Interviewer: The target is a dipeptidase from Treponema phagedenis: MELQRYRYEDTEKNANLPKNKDVRAIGVSSSMECHILQLKDNLPKEVGGIIWMAMANAEHSVYLPFYGNINDTFPAYKIADDTYTPESFYWTMRDLNVKSALNREKYGKNVRAYWNSYEQQLLQTQADRDQHLIQTYKKSGKDAAADYATKIGIEISKDAFTKATQITKELTTYIFGDDAKPKKSDFAPSFMKVEKKK

The starting design is an 89-residue minibinder: MDSFELNERVRERLGPGTDLFPIIKVDLDDPPPQGILYVLTYRDQNLRVVIASEDLDDLPNADIEVTGDDIDPADVDRIVAAIDEVLNA

How does it sit?

Designer: Every structure and outcome here is computed, not measured. The binder's first strand lies along the target's helices: F21 rests against target Y148, K151, I152 and E155, I23 against target I156, and I24 against target Y118, Q121 and L122. From the binder's first helix, F4 meets target H132, Q135 and K139. Salt bridges join binder E8 to target K139 and binder R48 to target D159.

Interviewer: Should L20A/F21W be avoided?

Designer: Yes, predicted binding drops sharply. On the first strand, L20 only grazes target H132, while F21 fills the patch around target Y148. The mutant has no reliable placement. Tryptophan may be too bulky, or alanine may undermine the fold; the two can't be separated.

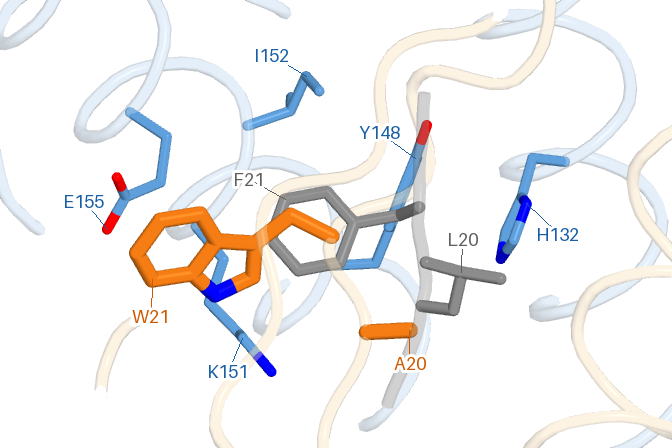
L20A/F21W laid onto the earlier pose, with old side chains gray, new ones orange, and target residues, including H132, Y148 and K151, blue. Each close-up shows one of several predicted models, with close polar atoms joined by dashes; some don't hold up in repeat predictions, and the text doesn't count them.

Interviewer: How would you describe the impact of F21L/D27E/P31A on binding?

Designer: Positive, by prediction, so this becomes the running best. L21 keeps target Y148 and K151 but gives up I152 and E155. The longer E27 retains the hydrogen bond to target Q121 and also reaches K193. Binder loop position 31 makes no lasting contact either way. The extra reach may help, but no mutation is isolated.

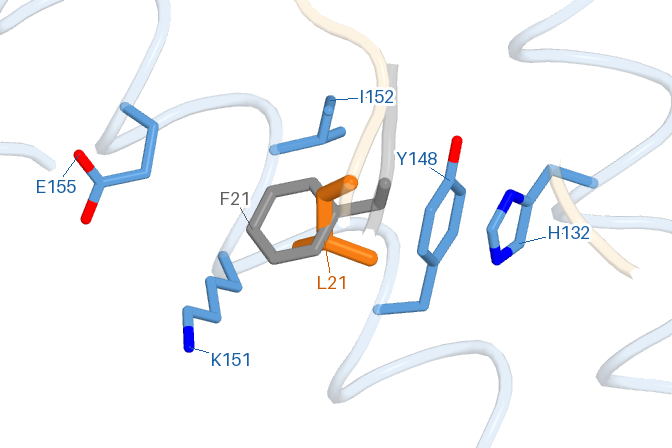
F21L beside target Y148, K151, I152 and E155.

Interviewer: Does I24F/L28F compromise binding relative to the running best?

Designer: Yes, the predicted loss is large. F24 touches the same target residues as isoleucine, while loop residue 28 loses its backbone hydrogen bond to target K193, and binder S3 its bond to target D128. Those losses may matter, though either mutation could be responsible.

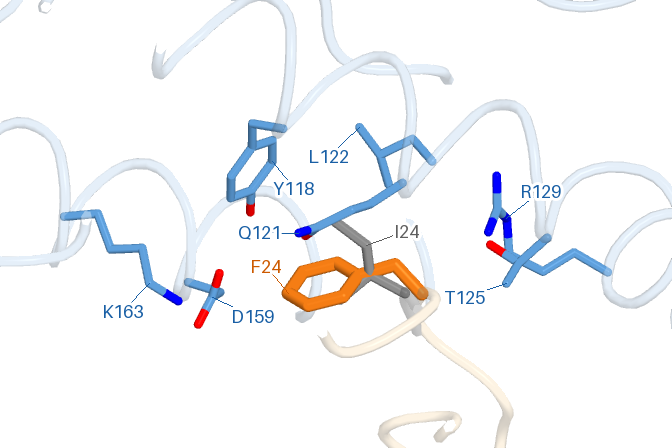
I24F beside target Y118, Q121 and L122.

Interviewer: What about F4A/D29W/T41D? Worth it?

Designer: Probably not; binding is predicted to fall steeply, with no dependable pose. Alanine removes the ring lying against target H132, Q135 and K139. Aspartate replaces a second-strand threonine that hydrogen-bonds to target K151, and tryptophan adds bulk to a loop that just brushes target K193. Lost helix packing is one plausible cause.

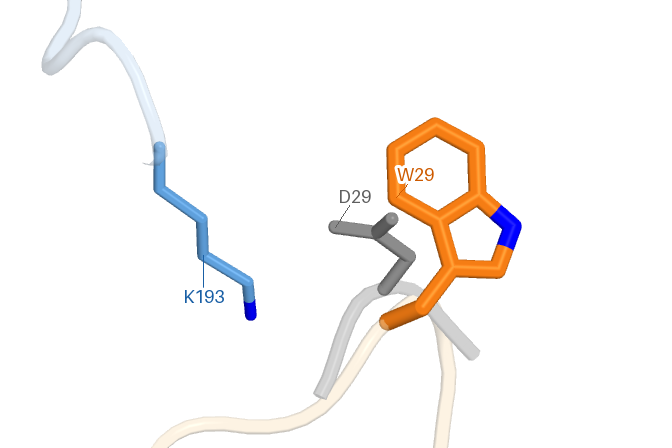
D29W laid onto the earlier pose, near target K193.

Interviewer: Does S3D/E27D/R48D make this a better binder?

Designer: No, a far worse one in the model, and its placement is uncertain. S3 hydrogen-bonds to target D128 and H132, and R48 pairs with target D159. Aspartates at both positions would face acidic residues, so repulsion seems likely. E27D also shortens the side chain that reaches target K193.

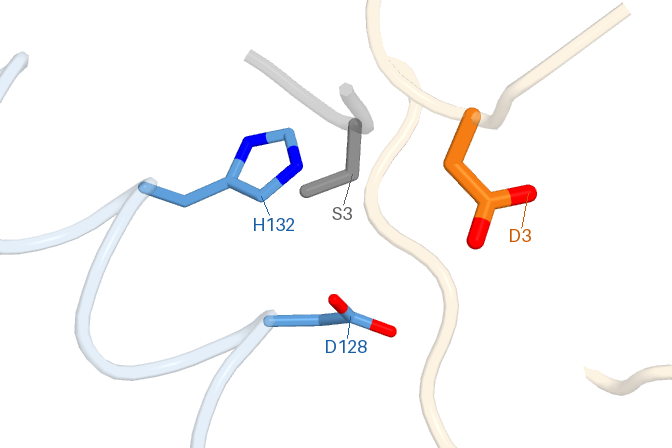
S3D beside target D128 and H132.

Interviewer: Would S3N/I23W/K25A be expected to raise or lower binding?

Designer: Lower it greatly, most likely; no clear pose is predicted. Tryptophan may crowd the spot where I23 meets target I156. Alanine removes the lysine that lies along target Q121 and hydrogen-bonds to Q124, and asparagine may disturb the bonds made by binder S3. Any of these could contribute.

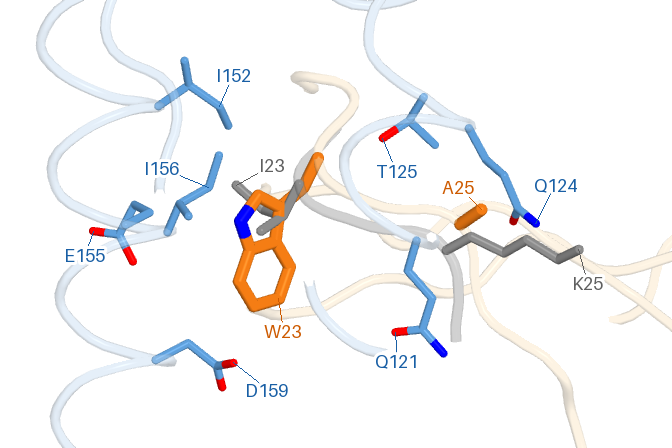
I23W/K25A beside target Q121, Q124 and I156.

Interviewer: Should I23K be avoided?

Designer: Yes, modelled binding drops sharply. I23 contacts target I156 while its backbone hydrogen-bonds to target R129, and this mutation alone leaves the binder without a convincing pose. Although target E155 and D159 are nearby, the spot apparently needs a hydrophobic side chain, perhaps because burying a charge is costly.

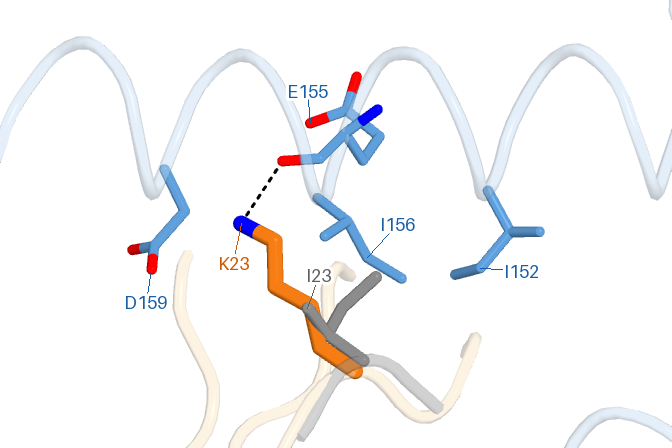
I23K among target I152, E155, I156 and D159.

Interviewer: How would you describe the impact of V39I?

Designer: Negligible, by prediction, so valine stays. Either side chain rests against target E155 from the second strand. Binder P22 gains contact with target H132, but the extra carbon brings no evident benefit.

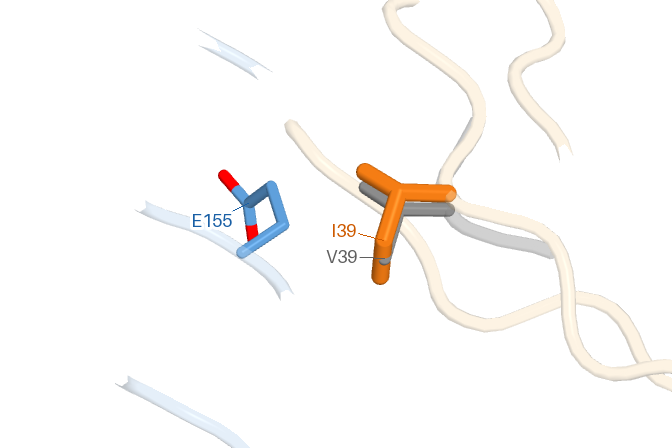
V39I beside target E155.

Interviewer: Does I23L compromise binding relative to the running best?

Designer: No, it's a predicted improvement, and it is carried forward. Leucine keeps the backbone bond to target R129 and the contact with I156, and adds E155. Binder F4 also gains a backbone hydrogen bond to target H132, and binder L21 reaches target I152. Branching farther from the backbone seems to fit this surface better.

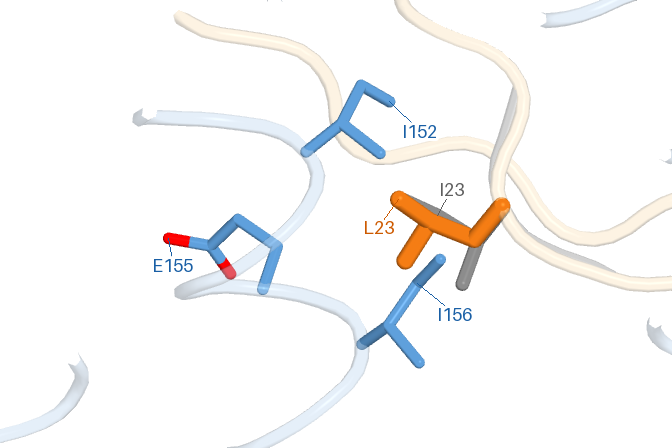
I23L beside target I152, E155 and I156.

Interviewer: Is D2A/I24M worth it?

Designer: Probably, yes. A gain is predicted, and both mutations join the running best. Methionine meets target Y118, Q121 and L122, as isoleucine does, and loop position 2 hardly touches the target either way. Binder P22 gains packing against target R129, while some other contacts go, including binder N46's bond to target E155. The contacts don't clearly explain the gain; methionine's flexibility or removing an acid near target D128 might.

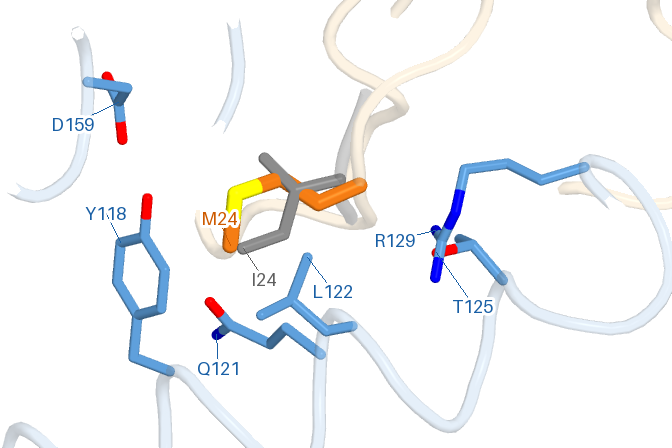
I24M beside target Y118, Q121 and L122.

Interviewer: Does E8Y/N46S/R48Q make it a better binder?

Designer: No, a worse one is predicted. The salt bridges to target K139 and D159 disappear, as does the hydrogen bond from third-strand N46 to target K151. The replacements only skim the target, and a new backbone bond from binder L23 to target T125 apparently can't compensate. These polar links probably matter as a group.

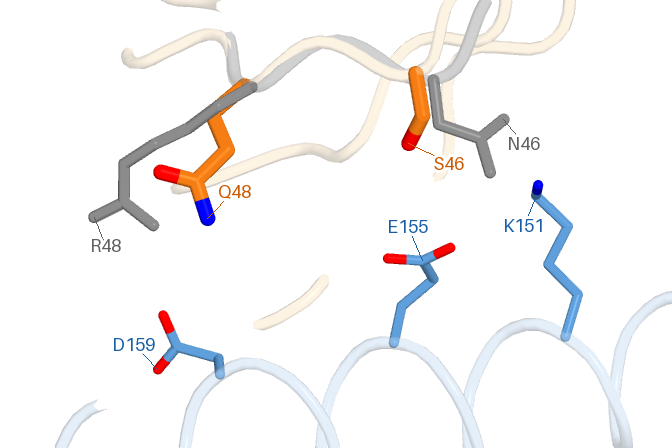
N46S/R48Q near target K151, E155 and D159.

Interviewer: Relative to the running best, would F4L/V26Y/E27M raise or lower binding?

Designer: Lower it a great deal, the model suggests, and the binder sits differently. L4 holds none of phenylalanine's contacts. Binder positions 26 and 27 leave the edge of target Q121: Y26 meets target M32, M55 and Y90, and M27 meets target D81, D82 and Y90. Losing the ring while adding hydrophobic surface may encourage that move.

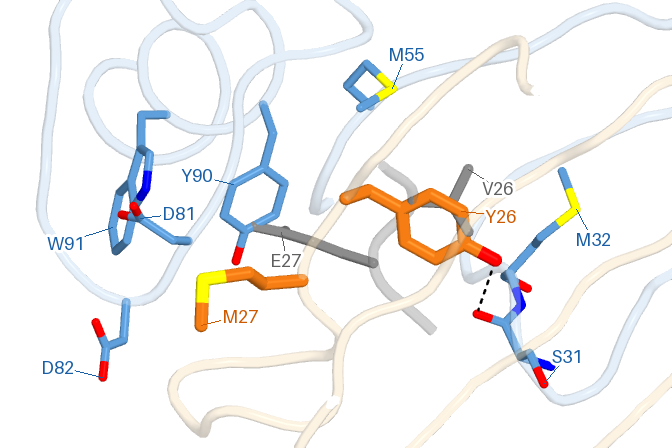
V26Y/E27M with the old binder laid onto the new pose, near target M32, M55, D81, D82 and Y90.

Interviewer: Should E8Q/P22V/V39I be avoided?

Designer: Yes, predicted binding falls steeply, leaving no trustworthy pose. Glutamine removes the charge that pairs with target K139, and valine replaces the proline nestled against target R129 and H132. Since V39I alone is neutral in an earlier design, suspicion falls on the other two; proline's rigidity may help shape the strand.

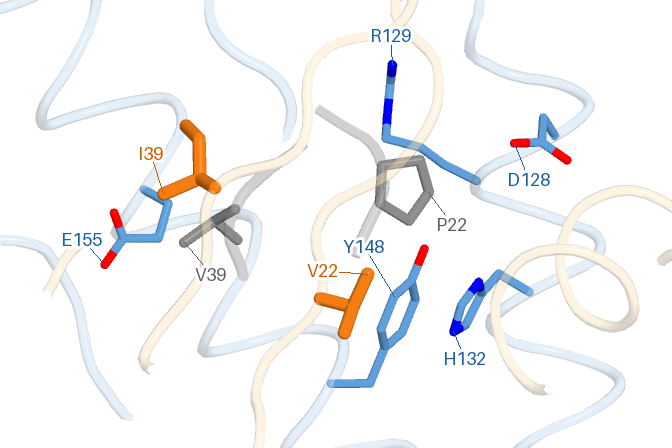
P22V/V39I laid onto the earlier pose, near target R129, H132 and E155.

Interviewer: How would you describe the impact of N7R?

Designer: Strongly negative, by prediction. N7, on the first helix, leans on target H132. Arginine keeps that contact and adds hydrogen bonds to target H132 and T136. However, binder S3 loses its backbone bond to target D128, and binder F4 and L21 each lose a contact with target H132. The long side chain may gain its bonds by displacing its neighbours.

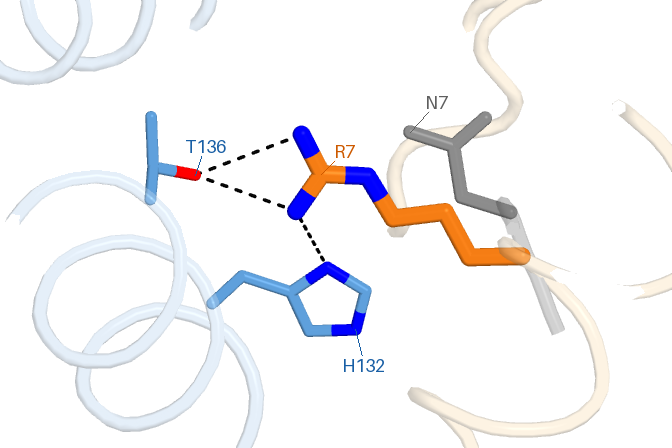
N7R beside target H132 and T136.

Interviewer: Does M24F compromise binding?

Designer: No, it's predicted to match the running best, which keeps methionine. The ring retains target Y118 and L122 and trades Q121 for I156 and D159, while binder T41 loses its bond to target K151. That tolerance hints that L28F drives the loss in I24F/L28F, although the surrounding sequence differs.

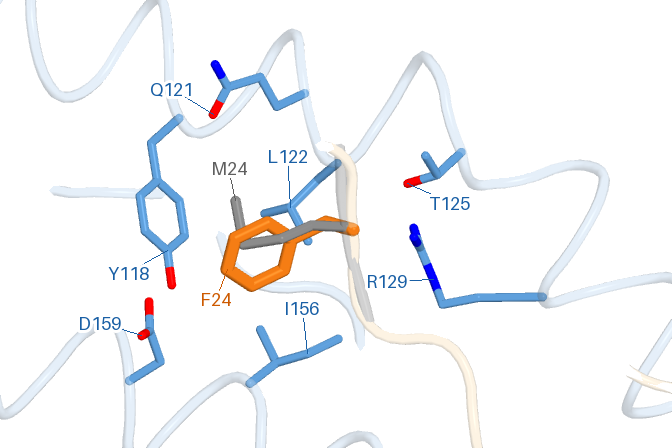
M24F among target Y118, L122, I156 and D159.

Interviewer: And L23I, is that worth it?

Designer: Probably not; binding is predicted to fall. L23 now touches target I152, E155 and I156, whereas isoleucine keeps only I156, along with the backbone bond to target R129. The two side chains are isomers, so the preference seems to come from shape.

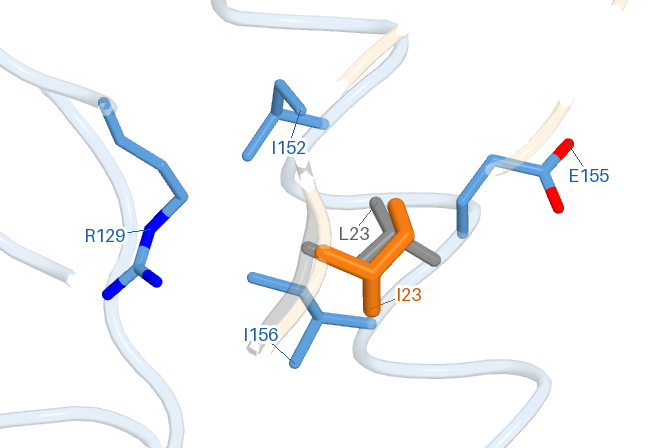
L23I beside target R129, I152, E155 and I156.

Interviewer: Does F4D/L23Q/D29N make a better binder?

Designer: No, a much worse one in the model, with no settled placement. Polar side chains replace both the ring against target H132 and the leucine against target I152 and I156. That probably matters more than the change at loop residue 29, which scarcely reaches target K193, but the effects aren't separated.

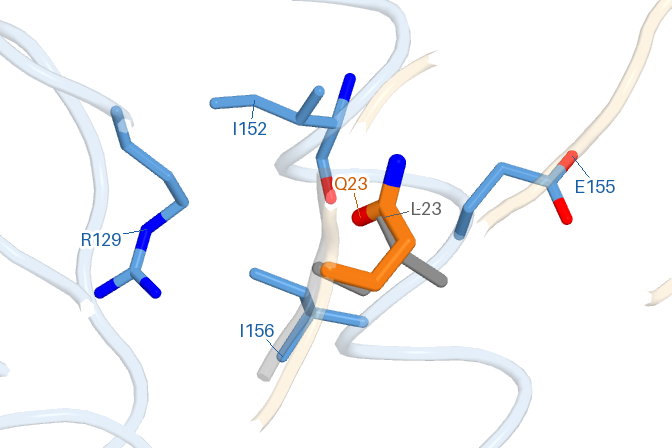
L23Q laid onto the earlier pose, near target R129, I152, E155 and I156.

Interviewer: Which design comes out best overall?

Designer: The one carrying D2A/F21L/I23L/I24M/D27E/P31A, predicted to bind far better than the start, with a confidently modelled interface: MASFELNERVRERLGPGTDLLPLMKVELDDAPPQGILYVLTYRDQNLRVVIASEDLDDLPNADIEVTGDDIDPADVDRIVAAIDEVLNA

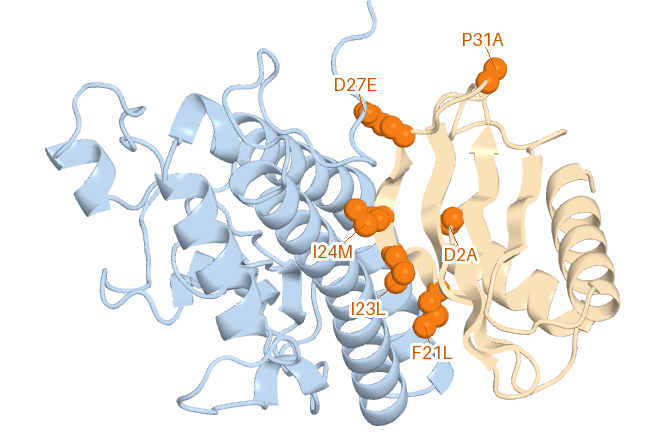
The final complex, with the target pale blue, the binder pale orange, and side chains that differ from the start as orange spheres.

Interviewer: So what does this target want from a binder?

Designer: The predictions favor a hydrophobic first strand fitted against the target's helices. The clearest preference is leucine at binder position 23, against target I152, E155 and I156. Position 24 accepts methionine or phenylalanine beside target Y118 and L122. With evidence only from combined mutations, the predictions also favor keeping binder L21 near target Y148, binder F4 and P22 against target H132, and the polar links from binder E8, N46 and R48 to target K139, K151 and D159, respectively.

They disfavor lysine at binder position 23 and arginine at 7. Less certainly, they argue against removing the ring at 4, putting tryptophan at 21 or 23, and setting acidic side chains opposite target D128 and D159.